Researcher: A lone tyrosine sits among the serines and charged residues of a largely helical site on MraZ, a transcriptional regulator from Myxococcia. Our binder is a nanobody, numbered sequentially rather than by an antibody scheme.

The target is: MFTGRYEHTVDSKGRVAIPSKFREVLAGSYADDRLIITSFIDPCLIAYPVSEWRSFEERIRTLPRFDPKVLQLKRVLVSGATECPIDGNGRVLIPPVLRQFAGLEREVVWAGMVDTIEIWAKSAWEKMFAEARGNVGALGAALGDLGL

The starting nanobody is: EVQLVESGGGLVEAGGSLRLSCVASGLTFKYTNLAWFRQVPGQEREFVSHIWFVRSSTYYADSVKGRFTISRDNAKNAMYLQMNELKPDDTAVYYCAAKFGSFLGRYRPSAYDFWGQGTQVTVSS

Modelled complex:
Amino acid sequence: MFTGRYEHTVDSKGRVAIPSKFREVLAGSYADDRLIITSFIDPCLIAYPVSEWRSFEERIRTLPRFDPKVLQLKRVLVSGATECPIDGNGRVLIPPVLRQFAGLEREVVWAGMVDTIEIWAKSAWEKMFAEARGNVGALGAALGDLGL
Amino acid sequence: EVQLVESGGGLVEAGGSLRLSCVASGLTFKYTNLAWFRQVPGQEREFVSHIWFVRSSTYYADSVKGRFTISRDNAKNAMYLQMNELKPDDTAVYYCAAKFGSFLGRYRPSAYDFWGQGTQVTVSS
């Protein structure tokens, strides 16, 4: 389970250290040294352990193949996904196209999202978090609708 | 089309054993979180057991821990529930369930995407 928020820096080549707590989960729970990194709606990147990505692919395979919403999901999320191995120093190289999409600068925030990880430019994270905090009351109602 | 089919239910005396099976079509169990639930008429579905597809970690309701064993065979695309030391309180319809995503919410029926039709287990005193 990925939890917590961690601030790291991206080097000049586009490499960034994976938080040590997240590397513990990858090694302990997933026994894998690779991430699948992609983008979707929010101005951030989404990183999957390889086995979680394959579980997601299986879910996609069960959806109506010709549904326009399923096709859009595949074009955006699936076709943009890249396998990124973790190097011997615990860093991952984030492809330039994904760094550009998320607006990644020197400072980034890694956020644990239970079975996935998010990677944000620090400024984008702070903006998103301030907005989310302002909506906490509405969030409570929405969580009730989801049975939480 | 996803189908989950349970089998192995029946009538058994208290203290006896049964083995339930669930076979899937249209879905690969290797990458899917799997569970058993049970339901007594007039009550909500009750969590029995869960197997997380990563590392095959298992979880049990306190009422069945030590007596029931969940397992899977990915080559046969099957899940099993070995039920030992059965009690009259174990009488219920048993359901195979499958979900994608994290193991969180594993004890909530609303978190599961696919369900079998159920198989009756009746434990006589």

Modeller: Every structure and binding verdict here is computed, not measured. Each step is compared with the incumbent, the best design so far. That is initially the starting nanobody, which has no reliable pose on the target.

Researcher: What do L104R and R108W do in the binder's CDR3 loop?

Modeller: Neither original residue has contacts we can trust. The variant ranks worse and is dropped. Its placement is uncertain too, so contacts offer no explanation.

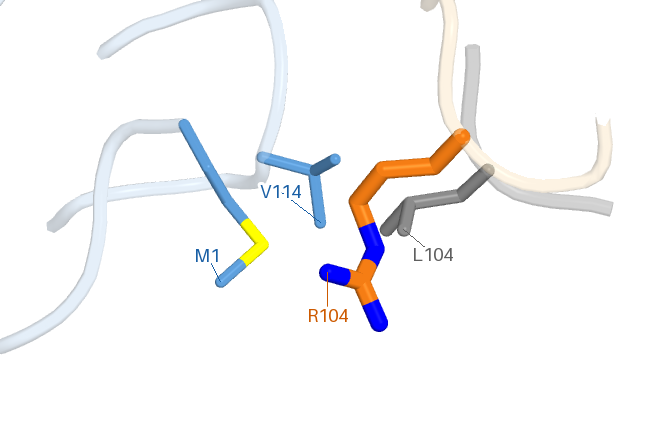
L104R is shown near target M1 and V114, with the old side chain gray, the new one orange and target residues blue. Each close-up shows one of several predicted models, with close polar atoms joined by dashes; some don't hold up in repeat predictions, and the text doesn't count them.

Researcher: How about L27H in CDR1, with S102M and F114L in CDR3?

Modeller: Again, the old residues have no dependable partners. This trio is predicted to diminish binding. No convincing pose emerges to say why, and the start remains the incumbent.

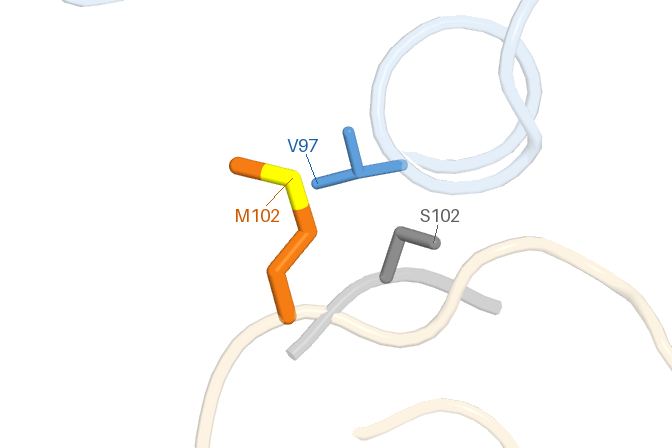
S102M is shown near target V97, with the old binder laid onto the new pose.

Researcher: And G26L in CDR1, with F103N in CDR3?

Modeller: From the same unsettled start, this pair ranks better and becomes the incumbent. A pose now takes shape, with binder L26 grazing target T62 and binder N103 making no lasting contact. Replacing a flexible glycine may steady CDR1, or losing the phenylalanine may let CDR3 settle, but the effects can't be separated.

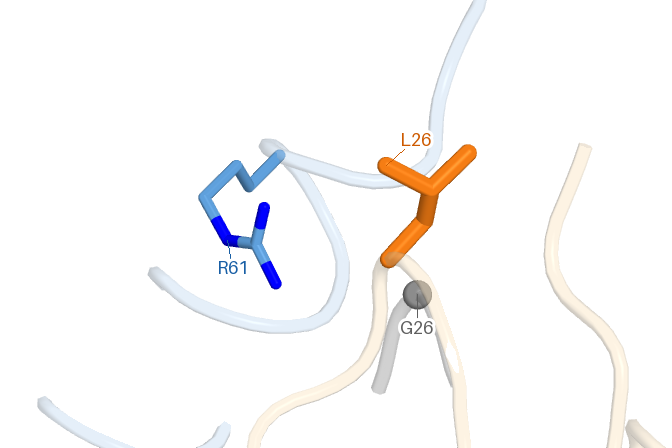
G26L is shown with target R61.

Researcher: What happens with L27N in CDR1 and R55N in CDR2?

Modeller: Binder L27 rests against target E58, while binder R55 brushes target G28, S29 and A31. The modelled interaction gets much weaker, and we keep the incumbent. The pose becomes unreliable, perhaps because a short, polar asparagine can't cover the carbon stem of the glutamate as leucine does.

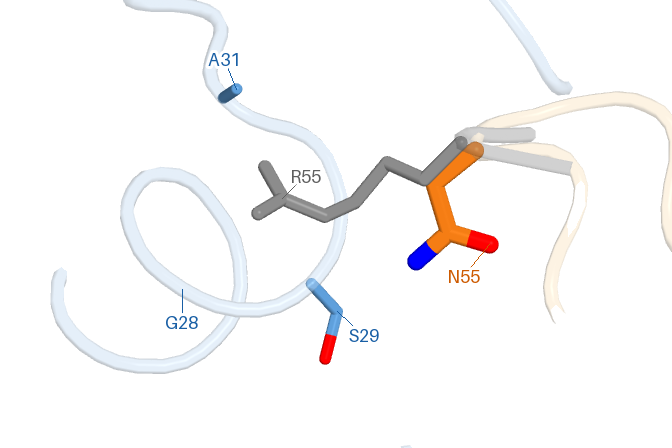
R55N is shown near target G28, S29 and A31, overlaid on the earlier pose.

Researcher: Suppose we make L27Y and F114Y?

Modeller: Binder L27 lies on target E58, and binder F114, in CDR3, on target T62. The variant ranks far worse and is set aside. It has no trustworthy pose. The larger ring at 27 or the added hydroxyl at 114 may crowd the target's helix.

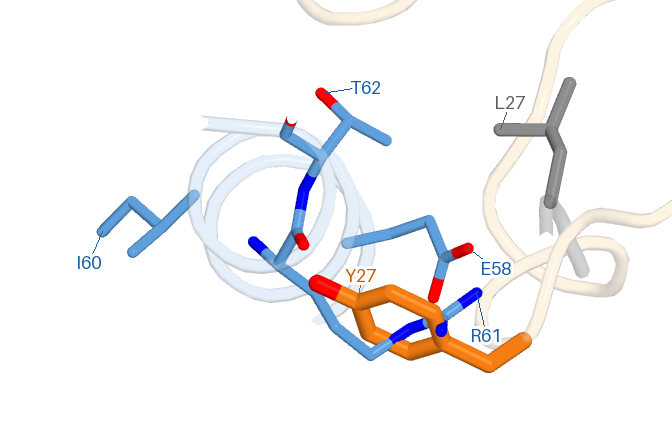
L27Y is shown near target E58, I60, R61 and T62, overlaid on the earlier pose.

Researcher: What about R55L and S57R, both in CDR2?

Modeller: Binder R55 only skims target G28, S29 and A31, and binder S57 has no steady partner. The pair is predicted to boost binding, so it carries forward. Binder L55 now packs against target A31, while binder R57 lies on target S29 and hydrogen-bonds to the backbone of G28 and S29. Leucine plausibly suits the small nonpolar alanine, and arginine can reach carbonyl oxygens that serine cannot. Either change, or both, could account for the gain.

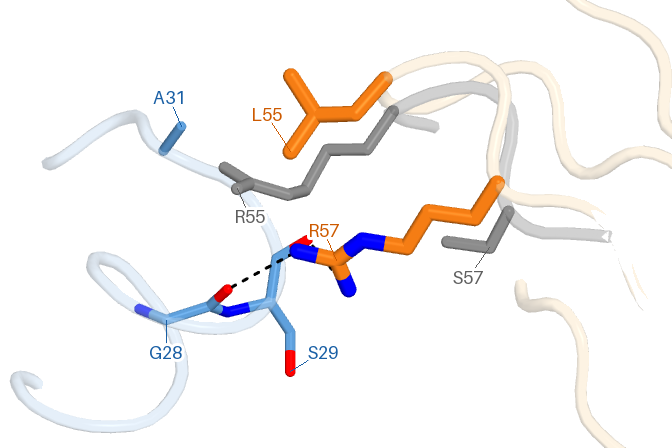
R55L and S57R are shown with target G28, S29 and A31.

Researcher: How do L104K and R108Q fare in CDR3?

Modeller: Binder L104 nestles against target M1 and V114, whereas binder R108 touches nothing consistently. Predicted binding is far worse, and neither change stays. With no firm pose to inspect, I suspect the lysine, which brings a charge to a nonpolar patch.

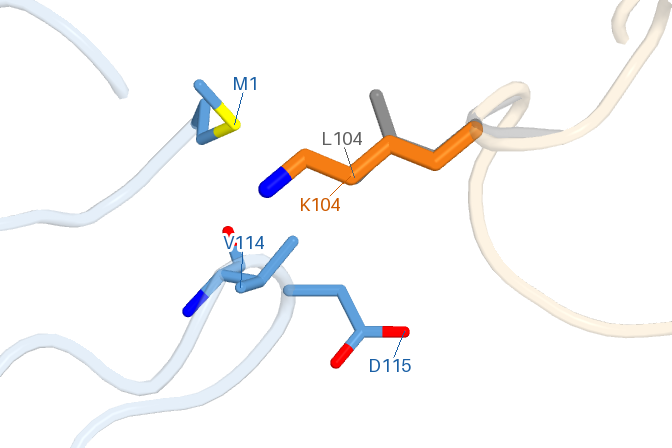
L104K is shown near target M1, V114 and D115, overlaid on the earlier pose.

Researcher: And N33S in CDR1, with F53H in CDR2?

Modeller: Binder N33 has no regular contact, and binder F53 sits on target S51 and S55. This version ranks worse, so the incumbent stands. Binder H53 keeps both serine contacts and adds a hydrogen bond to the backbone of target S51. Binder Y31 gains packing on target E58, while binder S33 stays unengaged. These contacts don't explain the decline, a reminder that an extra hydrogen bond guarantees nothing.

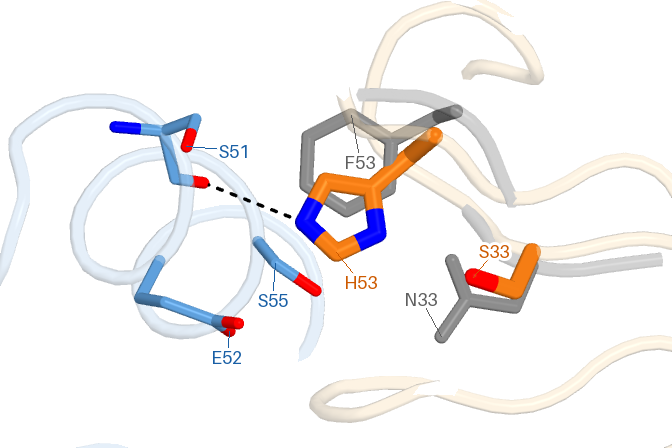
F53H and N33S are shown with target S51, E52 and S55.

Researcher: What comes of F100H and G101I in CDR3?

Modeller: Binder F100 lies across target E58 and R59, and the backbone of binder G101 hydrogen-bonds to target S55. Together the changes greatly diminish predicted binding, and are discarded. The pose is no longer credible. Histidine offers less nonpolar surface, and a branched isoleucine may not fit where glycine brings the loop so close to the helix.

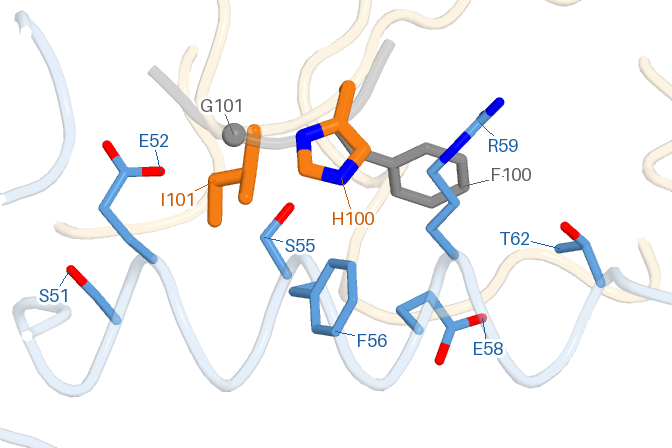
F100H and G101I are shown near target S51, E52, S55, F56, E58, R59 and T62, overlaid on the earlier pose.

Researcher: What if we make F53Y and F100L?

Modeller: Binder F53 covers target S51 and S55, and binder F100 covers target E58 and R59. The result ranks far below the incumbent, which we retain. No dependable pose survives. Leucine is nonpolar but lacks a flat face to lay over those long side chains, and tyrosine's hydroxyl may be cramped by the serines.

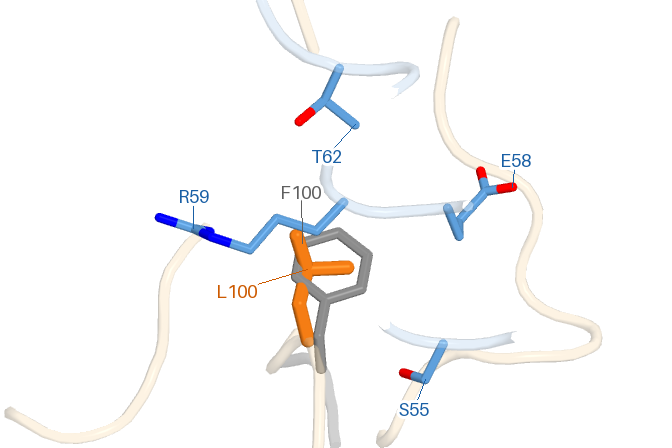
F100L is shown near target S55, E58, R59 and T62, overlaid on the earlier pose.

Researcher: How about S102R, L104D and R108Y, all in CDR3?

Modeller: Binder S102 touches target D115 and makes a backbone hydrogen bond to target E52. Binder L104 leans on target M1 and V114, and binder R108 has no stable contact. The modelled interaction weakens sharply, so all three are left behind. The binder's position becomes uncertain. Aspartate probably suits the nonpolar patch poorly, and arginine may be too bulky at 102 despite the nearby acids.

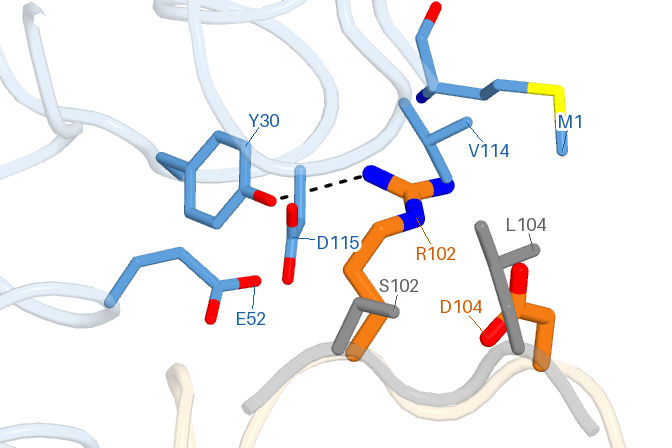
S102R and L104D are shown with target M1, Y30, E52, V114 and D115.

Researcher: What do you see for T32V in CDR1, with W52S and F53H in CDR2?

Modeller: Binder T32 just reaches target E58, binder W52 packs against the target's tyrosine, Y30, and binder F53 rests on target S51 and S55. This design is predicted to bind better and takes over as incumbent. Binder V32 still only grazes E58, binder S52 loses the tyrosine contact, and binder H53 stays on both serines. Binder Y31 again picks up target E58. Removing the bulky tryptophan may let the loops seat more comfortably, though no change is isolated. F53H also appeared in a variant that ranked worse, so its company seems to matter.

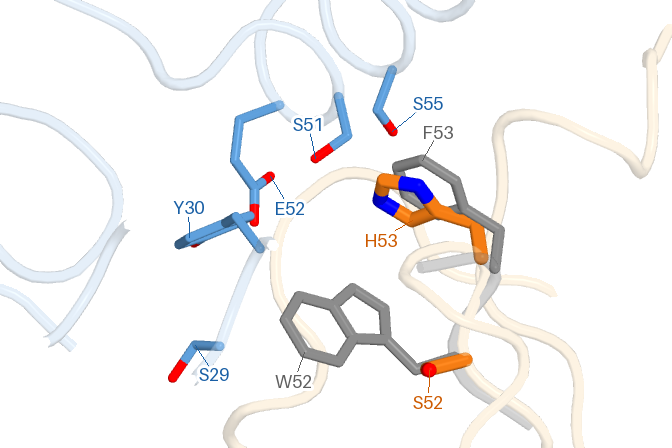
F53H and W52S are shown with target S29, Y30, S51, E52 and S55.

Researcher: And Y31W in CDR1, with H53L and L55I in CDR2?

Modeller: Binder Y31 packs along target R54 and E58, its backbone hydrogen-bonding to target S55. Binder H53 meets target S51 and S55, and binder L55 meets target A31. The combination ranks much worse and isn't kept. It yields no reliable pose. All three replacements are hydrophobic but alter shape, which suggests that fit matters more than greasiness here.

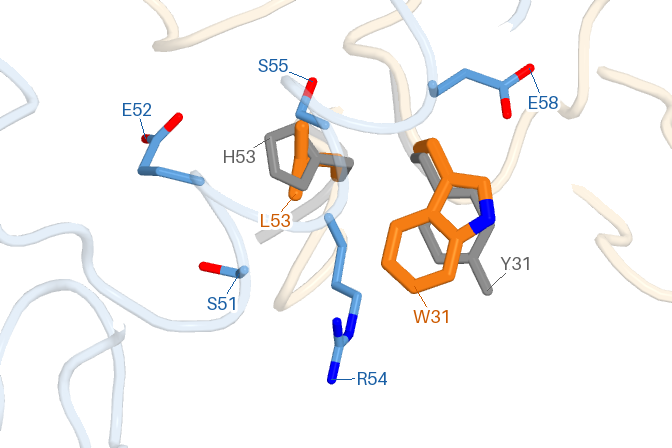
H53L and Y31W are shown near target S51, E52, R54, S55 and E58, overlaid on the earlier pose.

Researcher: What about Y31D, H53K and F100Q?

Modeller: These binder rings all lie on one target helix: Y31 on R54 and E58, H53 on S51 and S55, and F100 on E58 and R59. The variant is predicted to bind far worse, and the incumbent holds. Its pose is doubtful, likely because polar or charged side chains can't replace that broad packing. The aspartate may also repel target E58.

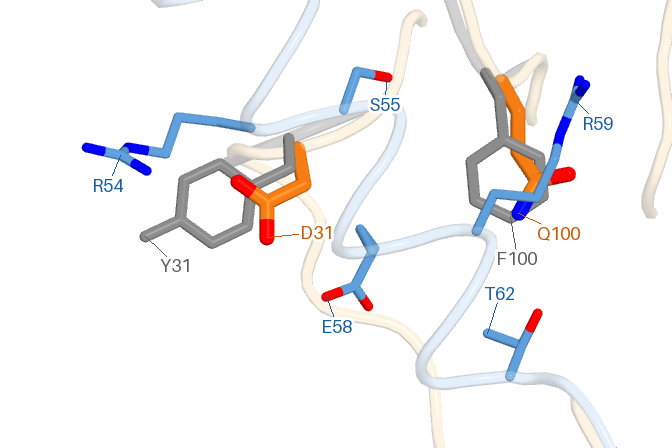
Y31D and F100Q are shown near target R54, S55, E58, R59 and T62, overlaid on the earlier pose.

Researcher: How do R57T, F100L and L104Q turn out?

Modeller: Binder R57 lies on target S29 and bonds to the backbone of G28 and S29. Binder F100 spans target E58 and R59, and binder L104 touches target M1. The modelled interaction becomes far weaker, so the changes are rejected. There is no secure pose. Threonine is probably too short to reach that backbone, and the other changes give up a ring and a nonpolar contact.

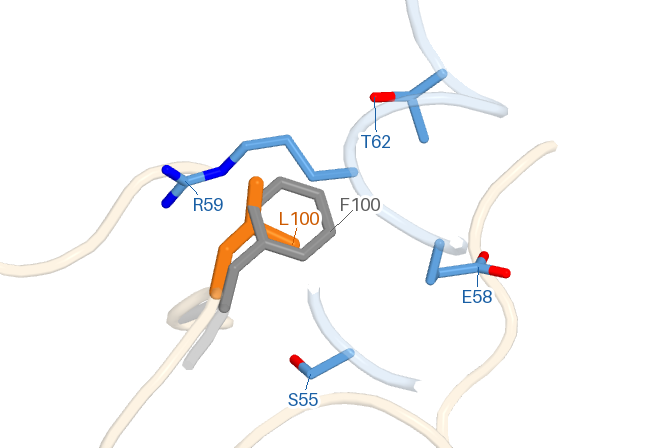
F100L is shown near target S55, E58, R59 and T62, overlaid on the earlier pose.

Researcher: Which design is best overall?

Modeller: The one carrying G26L, T32V, W52S, F53H, R55L, S57R and F103N. It ranks far better than the start, although its predicted interface is only moderately confident.

Its sequence is: EVQLVESGGGLVEAGGSLRLSCVASLLTFKYVNLAWFRQVPGQEREFVSHISHVLSRTYYADSVKGRFTISRDNAKNAMYLQMNELKPDDTAVYYCAAKFGSNLGRYRPSAYDFWGQGTQVTVSS

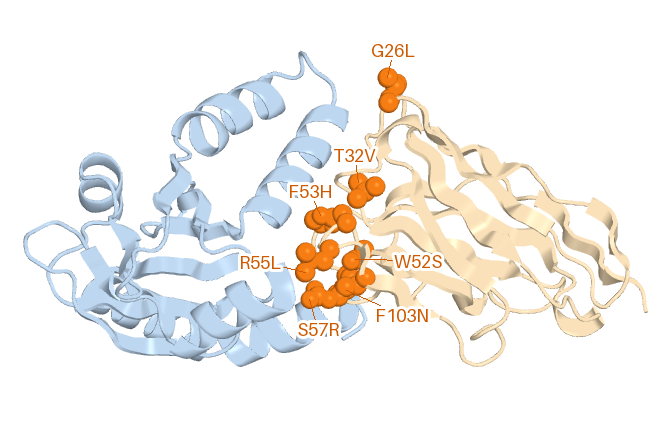
The final complex is shown with the target pale blue, the binder pale orange and side chains that differ from the start as orange spheres.

Researcher: So what does this target want from a binder?

Modeller: The predictions favor packing along the target helix from S51 to T62, with rings at binder positions 31, 53 and 100 and leucine at 27. Polar contacts accompany that packing: binder T28 hydrogen-bonds to target E58 and R61, and binder D113 forms a salt bridge with target R59. Small residues at binder 101 and 102 appear to let the backbone reach target S55 and E52.

Around the helix, they favor nonpolar side chains, with binder V54 on target Y30, L55 on A31 and L104 on M1, plus a long hydrogen-bond donor, binder R57, for the backbone of target G28 and S29.

They disfavor charged or polar residues at binder 104, replacing binder F100 or L27, and adding bulk at binder 101 or 102. Every step combines changes, so these are patterns across variants rather than isolated effects.